Q: The target is the DUF968 domain-containing protein, and the binder is a nanobody, with residues numbered sequentially along each chain.
Target sequence: MRSPKRLAEIRKLPCVRCGNPSSQAAHSNSAKHGKGRGIKSSDLFVIPLCFKCHAAFDRFELGNRAKSEAMFEKWLVRVERMLNQTDKEIF
Starting nanobody: QVQLQESGGGLVQPGGSLRLSCAASGSISSVFFAGWYRQAPGKQREPVAISLNGGKTLYAEPVKGRFTISRDNAQNKVYLQMNSLKPEDTAVYYCWLEFAFSFDESWGQGTQVTVSS

A model of the two together, with the target as the first chain:
Amino acid sequence: MRSPKRLAEIRKLPCVRCGNPSSQAAHSNSAKHGKGRGIKSSDLFVIPLCFKCHAAFDRFELGNRAKSEAMFEKWLVRVERMLNQTDKEIF
Amino acid sequence: QVQLQESGGGLVQPGGSLRLSCAASGSISSVFFAGWYRQAPGKQREPVAISLNGGKTLYAEPVKGRFTISRDNAQNKVYLQMNSLKPEDTAVYYCWLEFAFSFDESWGQGTQVTVSS
């Protein structure tokens, strides 16, 4: 699924790992989220990461694939809190 | 393990101000979220204000422009300045932290804020 609106909202958020206000939209590297050869995962599975955290994440420098996927899931929860600070339906 | 204690709640008239304080038993410099939630009788606990480690702040729409969150990492304190209080702000207010890497959460016991004539 592609969502330019979600990507725009994500780019407004600070890095979900370190809090740096200058962030990039980082897609999941997991095939269960739609990642394939030359194909980005779904825009539903996007988090804000600064340049350094994004590069480290994509290179699996933060942990192996299993740990990185688990970390991404927890970052998604953190993102939803940032996007929906007033909407109790997320919690 | 960080423990949290809120203070500064009380009874105030509409239009008044209160400043809530949250004292942490240990360092808060490594937390990702430091924030305040509230729970009114018969309602679910909802986020009010959240401060990120990088200084970015997020506010619930009903409190924007009236409430200000701040934190003092040196004193391990989190604050919520509440201005132009309304009866709708009546709730138990909870201090909350989420750590960046462990994702553990800590919650305070709550402090009552009552806005009434």
């Amino acid at each position: 699924m592609r969502s330019p609106k979600r990507l725009a909202e994500i780019r407004k958020l600070p890095c979900v790992r370190c809090g740096n206000p200058s962030s990039q939209a980082a897609h999941s590297n997991s095939a269960k989220h739609g990642k394939g050869r030359g194909i980005k995962s779904s825009d539903l599975f996007v988090i804000p990461l600064c340049f350094k955290c994004h590069a480290a994440f994509d290179r699996f420098e933060l942990g192996n694939r299993a740990k990185s996927e688990a970390m991404f899931e927890k970052w998604l929860v953190r993102v939803e809190r940032m996007l929906n600070q007033t909407d109790k339906e997320i919690f | 393990q960080v423990q949290l204690q809120e203070s500064g709640g009380g009874l105030v008239q509409p239009g008044g101000s209160l400043r809530l304080s949250c004292a942490a038993s240990g360092s808060i410099s490594s937390v990702f979220f430091a924030g305040w939630y509230r729970q009114a009788p018969g309602k679910q606990r909802e986020p009010v204000a959240i401060s990120l480690n990088g200084g970015k702040t997020l506010y619930a729409e009903p409190v924007k422009g009236r409430f200000t969150i701040s934190r003092d990492n040196a004193q391990n304190k989190v604050y919520l300045q509440m201005n132009s209080l309304k009866p709708e702000d009546t709730a138990v207010y909870y201090c909350w932290l989420e750590f960046a890497f462990s994702f553990d959460e800590s919650w305070g016991q709550g402090t009552q804020v009552t806005v009434s004539s």
Every structure and every verdict on binding here is computed, and nothing was measured. The first step is the substitution E98Y, in the binder's CDR3. What does E98 do, and how does Y98 compare?

A: E98 forms salt bridges with the target's R78 and R81, setting a negative charge against two positive ones. E98Y is predicted to be deleterious, so the starting design remains the best so far. The model finds no trustworthy placement for Y98, so its contacts can't be read. A likely reason is the lost charge: tyrosine is polar at its tip but can't form a salt bridge with an arginine.

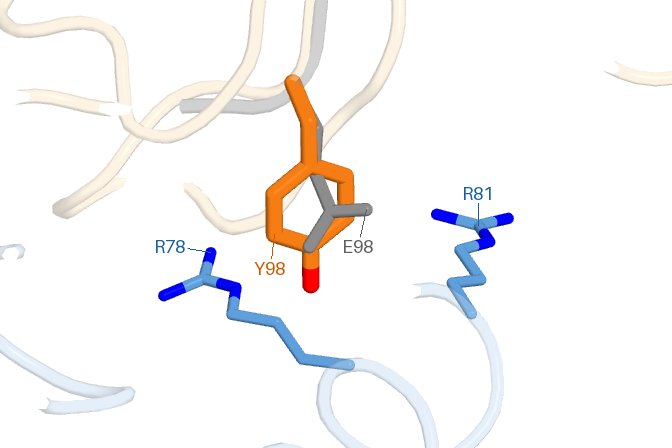
Close-up of E98Y laid onto the earlier design's pose, with the old side chain in gray, the new one in orange and the target's R78 and R81 in blue. Throughout, dashed lines are the polar contacts of just the one model drawn; the text goes by what most predictions agree on, which may be fewer bonds.

Q: The next step pairs Y59L in CDR2 with F103H in CDR3. What were those residues doing?

A: Y59 has no steady contact with the target. F103 is busier, lying against K74, W75 and R78 of the target. The pair is inferior by the score to the best design so far and isn't kept. Neither new residue is placed reliably. Histidine is smaller and more polar than phenylalanine, so weaker packing at 103 may contribute, but the two substitutions were not separated.

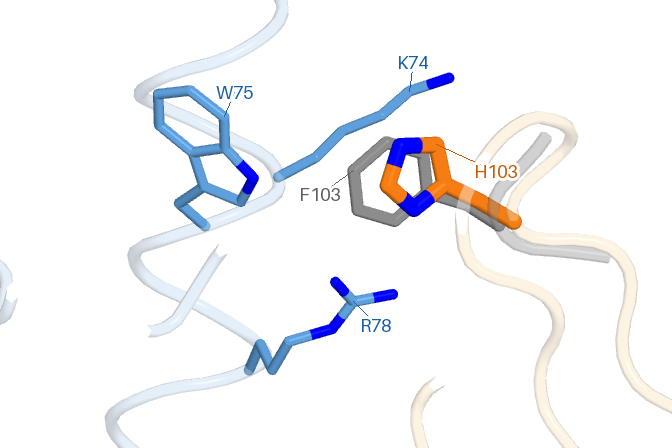
Close-up of F103H laid onto the earlier design's pose, with the target's K74, W75 and R78.

Q: Now Y59F and F103Q are tried together on the same starting design. Does this pair fare differently?

A: The old contacts are the same: none that is steady for Y59, and K74, W75 and R78 for F103. This pair is also expected to hurt, and the best design so far is unchanged. Again the model gives no dependable position for either new side chain. Glutamine has no aromatic ring to lay against W75, which may matter, though Y59F could share the blame.

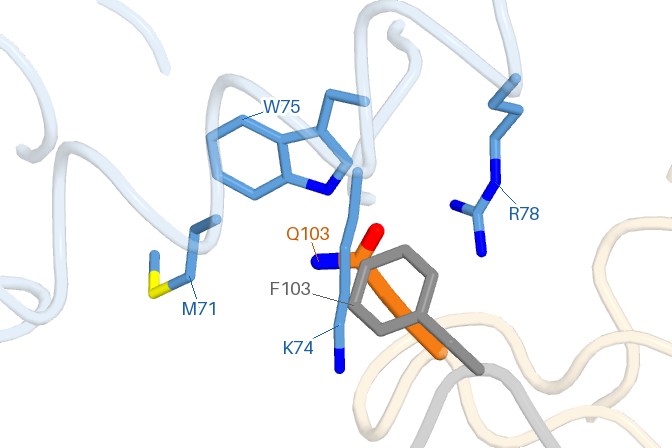
Close-up of F103Q, with the target's M71, K74, W75 and R78.

Q: The next step is a single substitution in CDR2, N53E. What does N53 touch?

A: Only the target's C18, and lightly. N53E is predicted to be neutral: it ranks about level with the best design so far, which stays in place. E53 now rests against G19, the neighboring residue. Glycine has no side chain and no charge, so glutamate's negative charge probably finds little to pair with there.

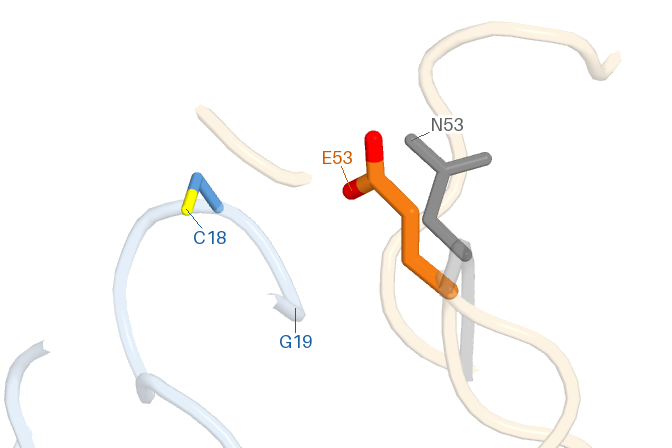
Close-up of N53E, with the target's C18 and G19.

Q: Three CDR3 substitutions come next: F99K, F103K and E105D. What is at stake?

A: F99 hydrogen-bonds to R78 through its own backbone, F103 packs against K74, W75 and R78, and E105 forms a salt bridge with R81. Together the changes are predicted to be deleterious, and none is carried forward. No new residue has a pose worth trusting. Two added lysines bring positive charge to a surface already rich in it, a plausible cause of repulsion, but the trio can't be split into individual effects.

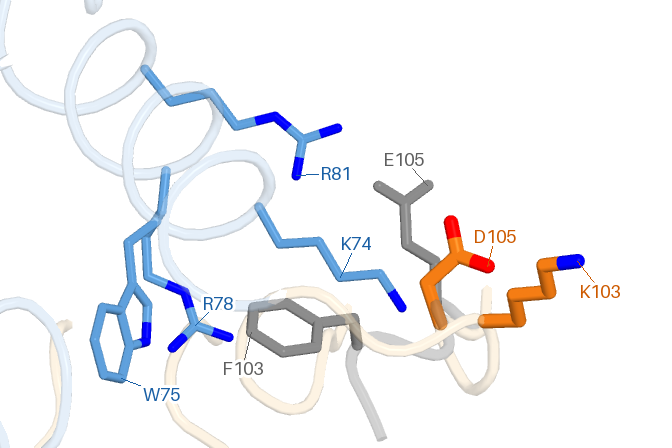
Close-up of F103K and E105D laid onto the earlier design's pose, with the target's K74, W75, R78 and R81.

Q: Position 98 is revisited with E98W alone. Can a large aromatic ring stand in for the glutamate?

A: The glutamate's role is still its salt bridges with R78 and R81. E98W is inferior by the score, and the best design so far keeps E98. The placement of W98 is too uncertain to describe. Like tyrosine, tryptophan carries no negative charge, so the loss of charge pairing could account for both single substitutions.

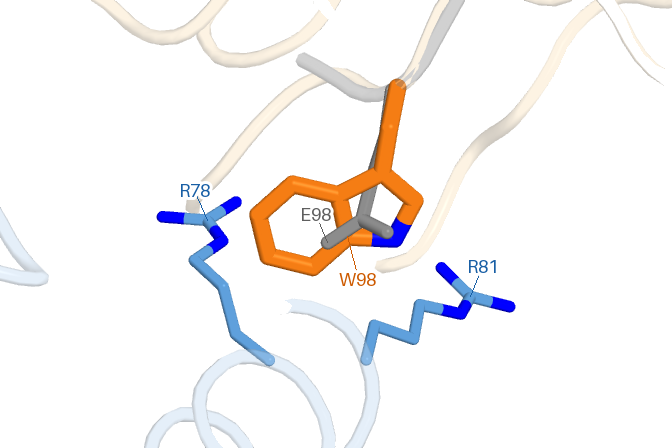
Close-up of E98W laid onto the earlier design's pose, with the target's R78 and R81.

Q: The next step is A100K, also in CDR3. What does such a small residue contribute, and what does lysine change?

A: A100 makes a hydrogen bond to R78 with its backbone, while its methyl side chain adds little. A100K is expected to help, and it becomes the best design so far. K100 keeps the backbone bond to R78, and its side chain gains a hydrogen bond to the backbone of C18. That probably explains the gain, since alanine's side chain can't hydrogen-bond at all. P47, in the framework, loses its packing on F91, yet the design still comes out ahead.

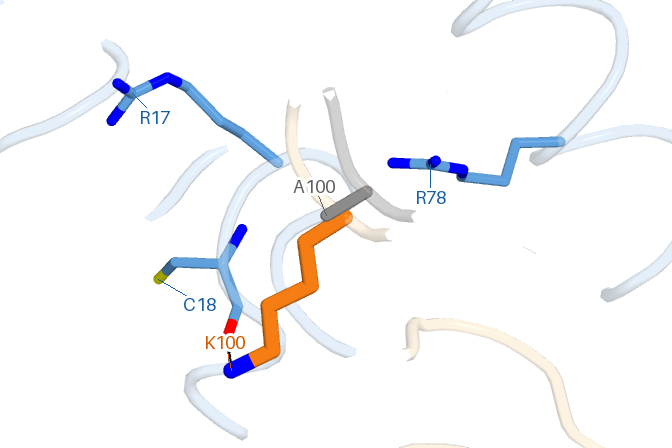
Close-up of A100K, with the target's R17, C18 and R78.

Q: With K100 in place, three substitutions are tried together: F33L in CDR1, L52F in CDR2 and E105R in CDR3. What did the old residues touch?

A: F33 lies against R78, R81 and M82, L52 against P14 and M82, and E105 pairs with R81. The combination is predicted to be strongly deleterious, so the K100 design stands. None of the three new residues is confidently placed. E105R sets a positive charge where a negative one faced an arginine, so repulsion is a reasonable suspect, but the other two changes may also contribute.

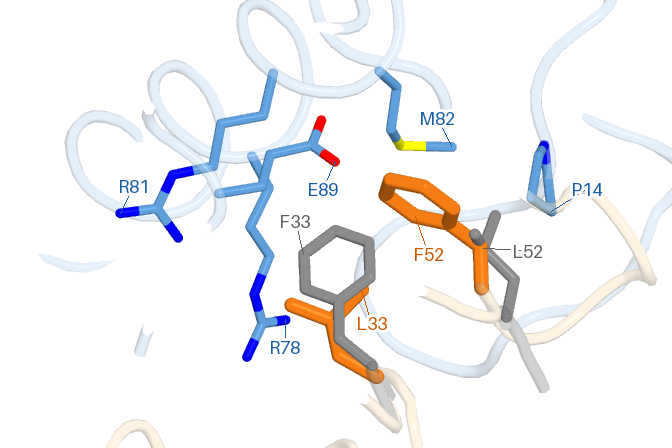
Close-up of L52F and F33L, with the target's P14, R78, R81, M82 and E89.

Q: Next come I28L in CDR1 with N53V and G54D in CDR2. Do these residues touch the target beforehand?

A: Hardly. I28 and G54 have no steady contact, and N53 only brushes C18 and G19. The trio is superior by the score, and all three substitutions are carried forward. V53 packs on G19 and D54 on P14, while L28 still makes no steady contact. Elsewhere, P47, I50 and L58 all come to rest on F91. The added nonpolar contact around F91 may be part of the benefit, but no single substitution can be credited.

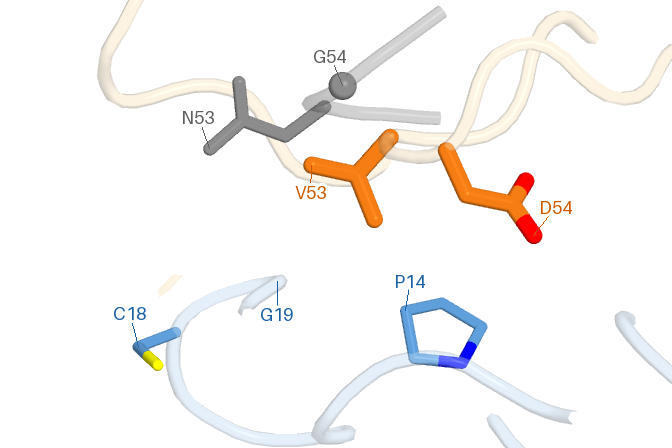
Close-up of N53V and G54D, with the target's P14, C18 and G19.

Q: Two phenylalanines are now replaced by smaller aliphatic residues: F32V in CDR1 and F101I in CDR3. What do the rings do?

A: F32 packs against V16, R78 and M82, and F101 against R17 and C18. Replacing both is expected to hurt badly, and the best design so far keeps both rings. The model doesn't commit to a position for V32 or I101. Both replacements are nonpolar but lack an aromatic ring, so reduced contact area is a fair inference, without showing which position matters more.

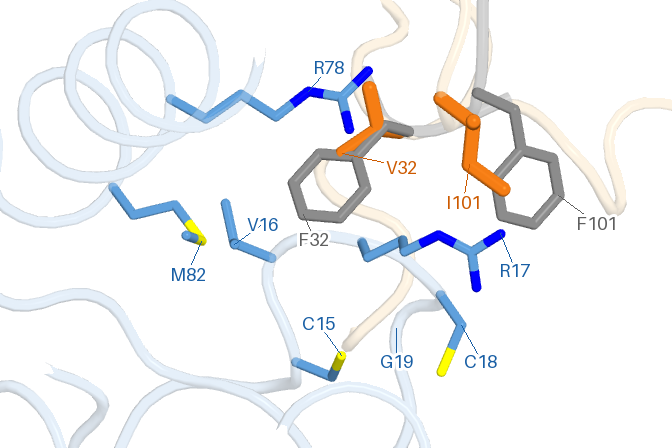
Close-up of F32V and F101I laid onto the earlier design's pose, with the target's C15, V16, R17, C18, G19, R78 and M82.

Q: The following step combines F33Q, D54V and K100W. Does tryptophan at 100 reach more of the target than lysine?

A: Yes, but first the old contacts: F33 packs on R78, R81 and M82, D54 on P14, and K100 bonds to the backbones of C18 and R78. The trio is inferior by the score and is dropped. W100 spreads over P14 through G19 except C15, and keeps its backbone bond to R78, but loses the side-chain bond to C18. Q33 holds only R81, and V54 touches P14 and M82. The whole pose shifts, and F32 comes off V16, V53 off G19, and E98 loses its bridge to R81. More contact at one position evidently doesn't make up for the rest.

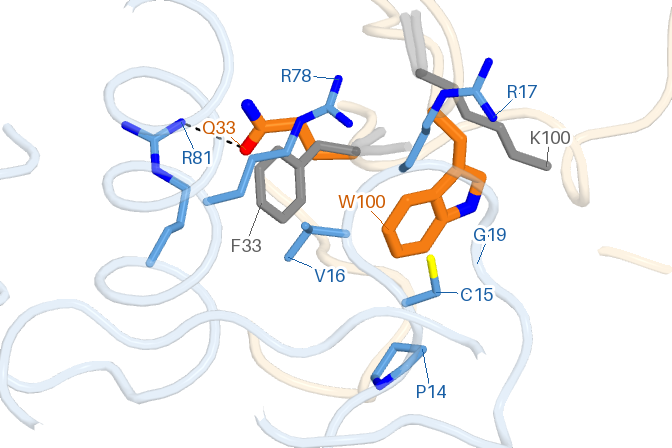
Close-up of K100W and F33Q, with the target's P14, C15, V16, R17, G19, R78 and R81.

Q: Position 100 changes again, to tyrosine, in a step with K56E in CDR2 and F101D in CDR3. How do these fare?

A: K56 only grazes K12. K100 has its bonds to C18 and R78, and F101 packs on R17 and C18. The combination is predicted to be far worse than the best design so far, which is retained. The new residues have no reliable placement. F101D offers a negative charge near R17 but gives up the ring's nonpolar surface, which may be the costlier side of that exchange. The result can't be assigned to one position.

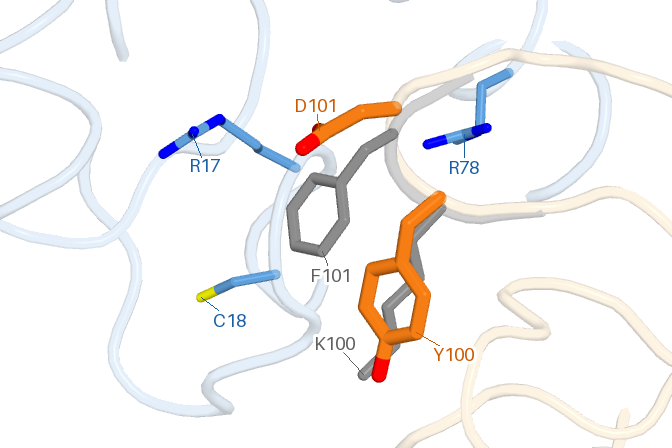
Close-up of K100Y and F101D, with the target's R17, C18 and R78.

Q: L58I and Y59F come next, both in CDR2. What do these neighbors contact?

A: L58 packs on F91, and Y59 lightly touches I90 and F91. The pair is predicted to be neutral, so the best design so far doesn't change. I58 packs on M82 instead of F91, and F59 has only a faint contact with N84. One nonpolar contact replaces another at 58, which may be why the balance barely moves.

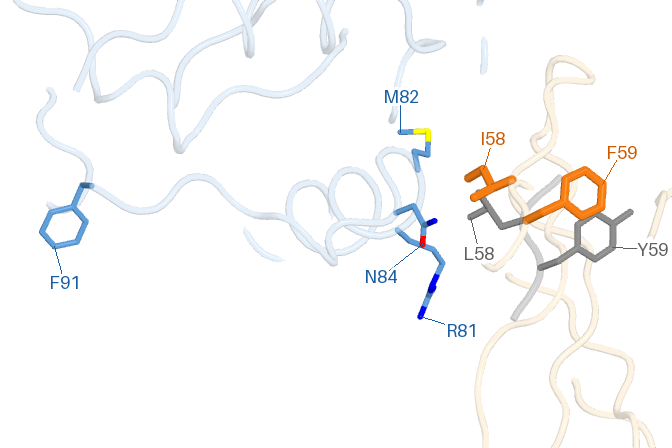
Close-up of L58I and Y59F, with the target's R81, M82, N84 and F91.

Q: Now D54Y in CDR2 is joined with F103P in CDR3. What remains of the old contacts?

A: D54 packed on P14, and Y54 still does. F103 covered K74, W75 and R78. The verdict is strongly deleterious, and neither substitution is kept. P103 touches only K74, consistent with proline's smaller, non-aromatic side chain. K100 also loses its bonds to C18 and R78, and V53 leaves G19. A new hydrogen bond from Y37 to R81 and a backbone bond between F101 and R17 don't rescue the prediction.

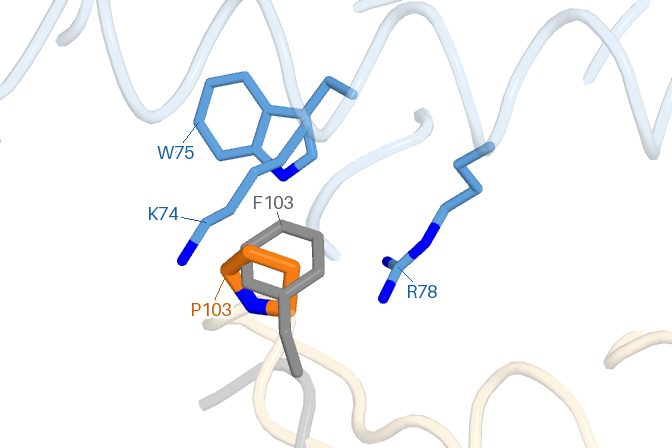
Close-up of F103P, with the target's K74, W75 and R78.

Q: The next step is S30D in CDR1 with L52I in CDR2. Is either residue already engaged?

A: S30 has no steady contact, while L52 packs on M82. The pair is expected to help, and both substitutions join the best design so far. D30 still has no steady contact, and I52 stays on M82. Y37 gains a hydrogen bond to R81, while E98 gives up its bridge to that arginine and keeps the one to R78. These contacts don't clearly explain the improvement, nor do they show which substitution brings it.

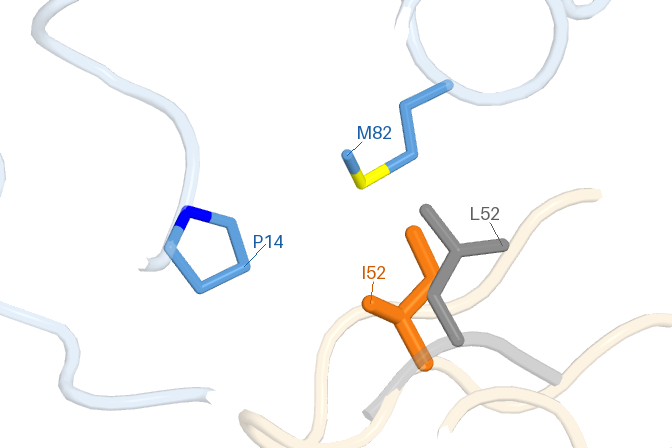
Close-up of L52I, with the target's P14 and M82.

Q: F32L in CDR1 and E98K in CDR3 are tested together on that design. What does reversing the charge at 98 do?

A: E98 is paired with R78, and F32 packs on V16, R78 and M82. The pair is far inferior by the score, and the best design so far keeps both original residues. Neither L32 nor K98 has a dependable pose. K98 would put like charges together near R78, a likely source of repulsion, though the loss of the ring at 32 may also count.

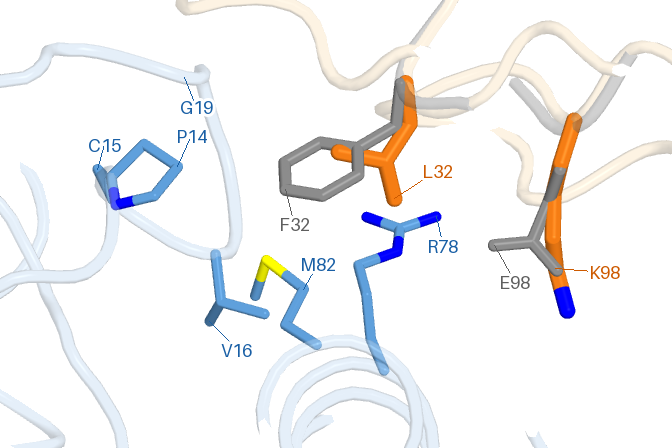
Close-up of F32L and E98K laid onto the earlier design's pose, with the target's P14, C15, V16, G19, R78 and M82.

Q: Next are D54I, L58W and F101Q. Does the larger ring at 58 find a partner?

A: It does. L58 packed on Q85 and F91, and D54 and F101 sat on P14 and on R17 with C18. Even so, the trio is predicted to be severely deleterious and goes no further. W58 keeps both contacts and adds a hydrogen bond to the backbone of Q85, and I54 moves to G19, N20 and P21. Q101, however, barely meets R17. The pose shifts, P47 and I50 leave F91, and Y37 loses R81, while E98 and E105 both pair with R81. The contact list alone doesn't explain so large a drop.

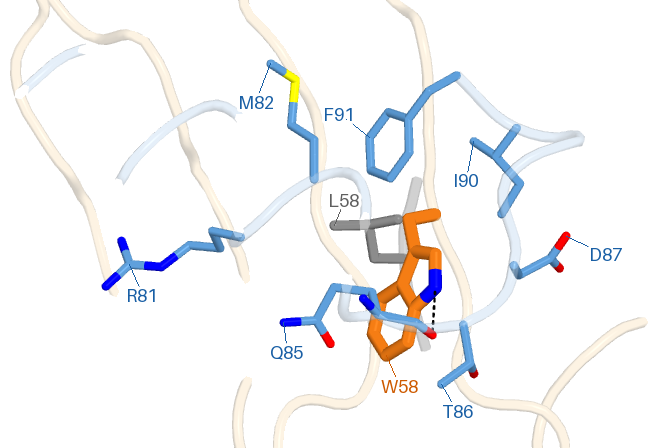
Close-up of L58W, with the target's R81, M82, Q85, T86, D87, I90 and F91.

Q: Another step changes E98V and F103Y, both in CDR3. Tyrosine keeps a ring at 103, so does that preserve the interface?

A: E98 holds its salt bridge with R78, and F103 packs on K74, W75 and R78. The pair is expected to hurt greatly, and the best design so far is left as it was. No trustworthy pose emerges for either residue. Valine can't replace the glutamate's charge, which fits the other changes at 98. Whether Y103 would be tolerated by itself remains unknown.

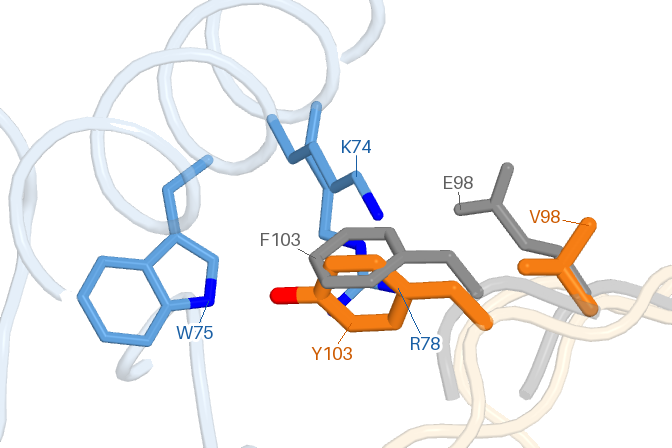
Close-up of F103Y and E98V laid onto the earlier design's pose, with the target's K74, W75 and R78.

Q: That was the last step. Which design is the overall best?

A: It is the one carrying I28L, S30D, L52I, N53V, G54D and A100K. It ranks far better than the starting design, with moderate confidence in its predicted interface.
Final nanobody: QVQLQESGGGLVQPGGSLRLSCAASGSLSDVFFAGWYRQAPGKQREPVAISIVDGKTLYAEPVKGRFTISRDNAQNKVYLQMNSLKPEDTAVYYCWLEFKFSFDESWGQGTQVTVSS

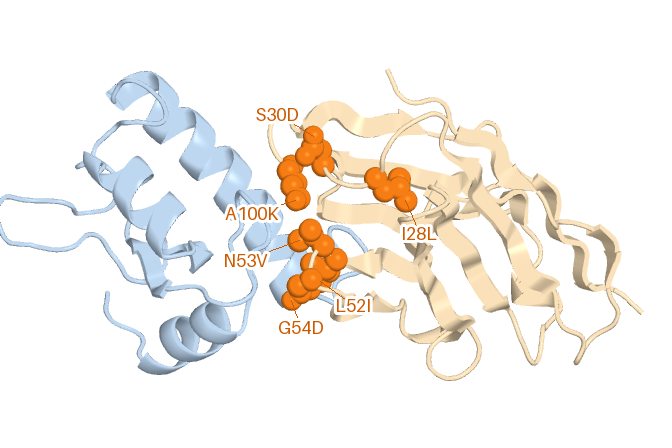
The whole final complex, with the target in pale blue, the binder in pale orange and the side chains that differ from the start as orange spheres.

Q: What, then, does this target want from a binder?

A: The predictions favor a negative charge facing R78 and R81. Glutamate at 98 is the clearest case: tyrosine and tryptophan each rank worse alone, and lysine and valine do so in combinations. The R81 bridge itself seems dispensable, since the final design lacks it.

They also favor aromatic, nonpolar side chains around that charge. F32 and F33 cover the R78 and M82 area, F101 covers R17 and C18, and F103 covers K74, W75 and R78. Every replacement tried at these positions ranks worse, but always alongside other changes, so each ring's own importance is likely rather than shown.

At 100, lysine suits the exposed backbone of C18, and A100K is the one improvement that stands on a single substitution. Tryptophan and tyrosine there appear only in losing combinations. In CDR2, modest nonpolar residues fit: isoleucine at 52 against M82, valine at 53 against G19, and leucine at 58 against Q85 and F91, where isoleucine seems about as good. Aspartate at 54 rests on P14, but its own value, like that of V53 and I52, is not isolated.

What to avoid, by these predictions, is losing the negative charge at 98, and probably adding positive charge beside the arginines or trimming the CDR1 and CDR3 rings. It is also unwise to judge a substitution by contacts gained at one position, because W100 and W58 both make ample contact in designs that rank worse overall.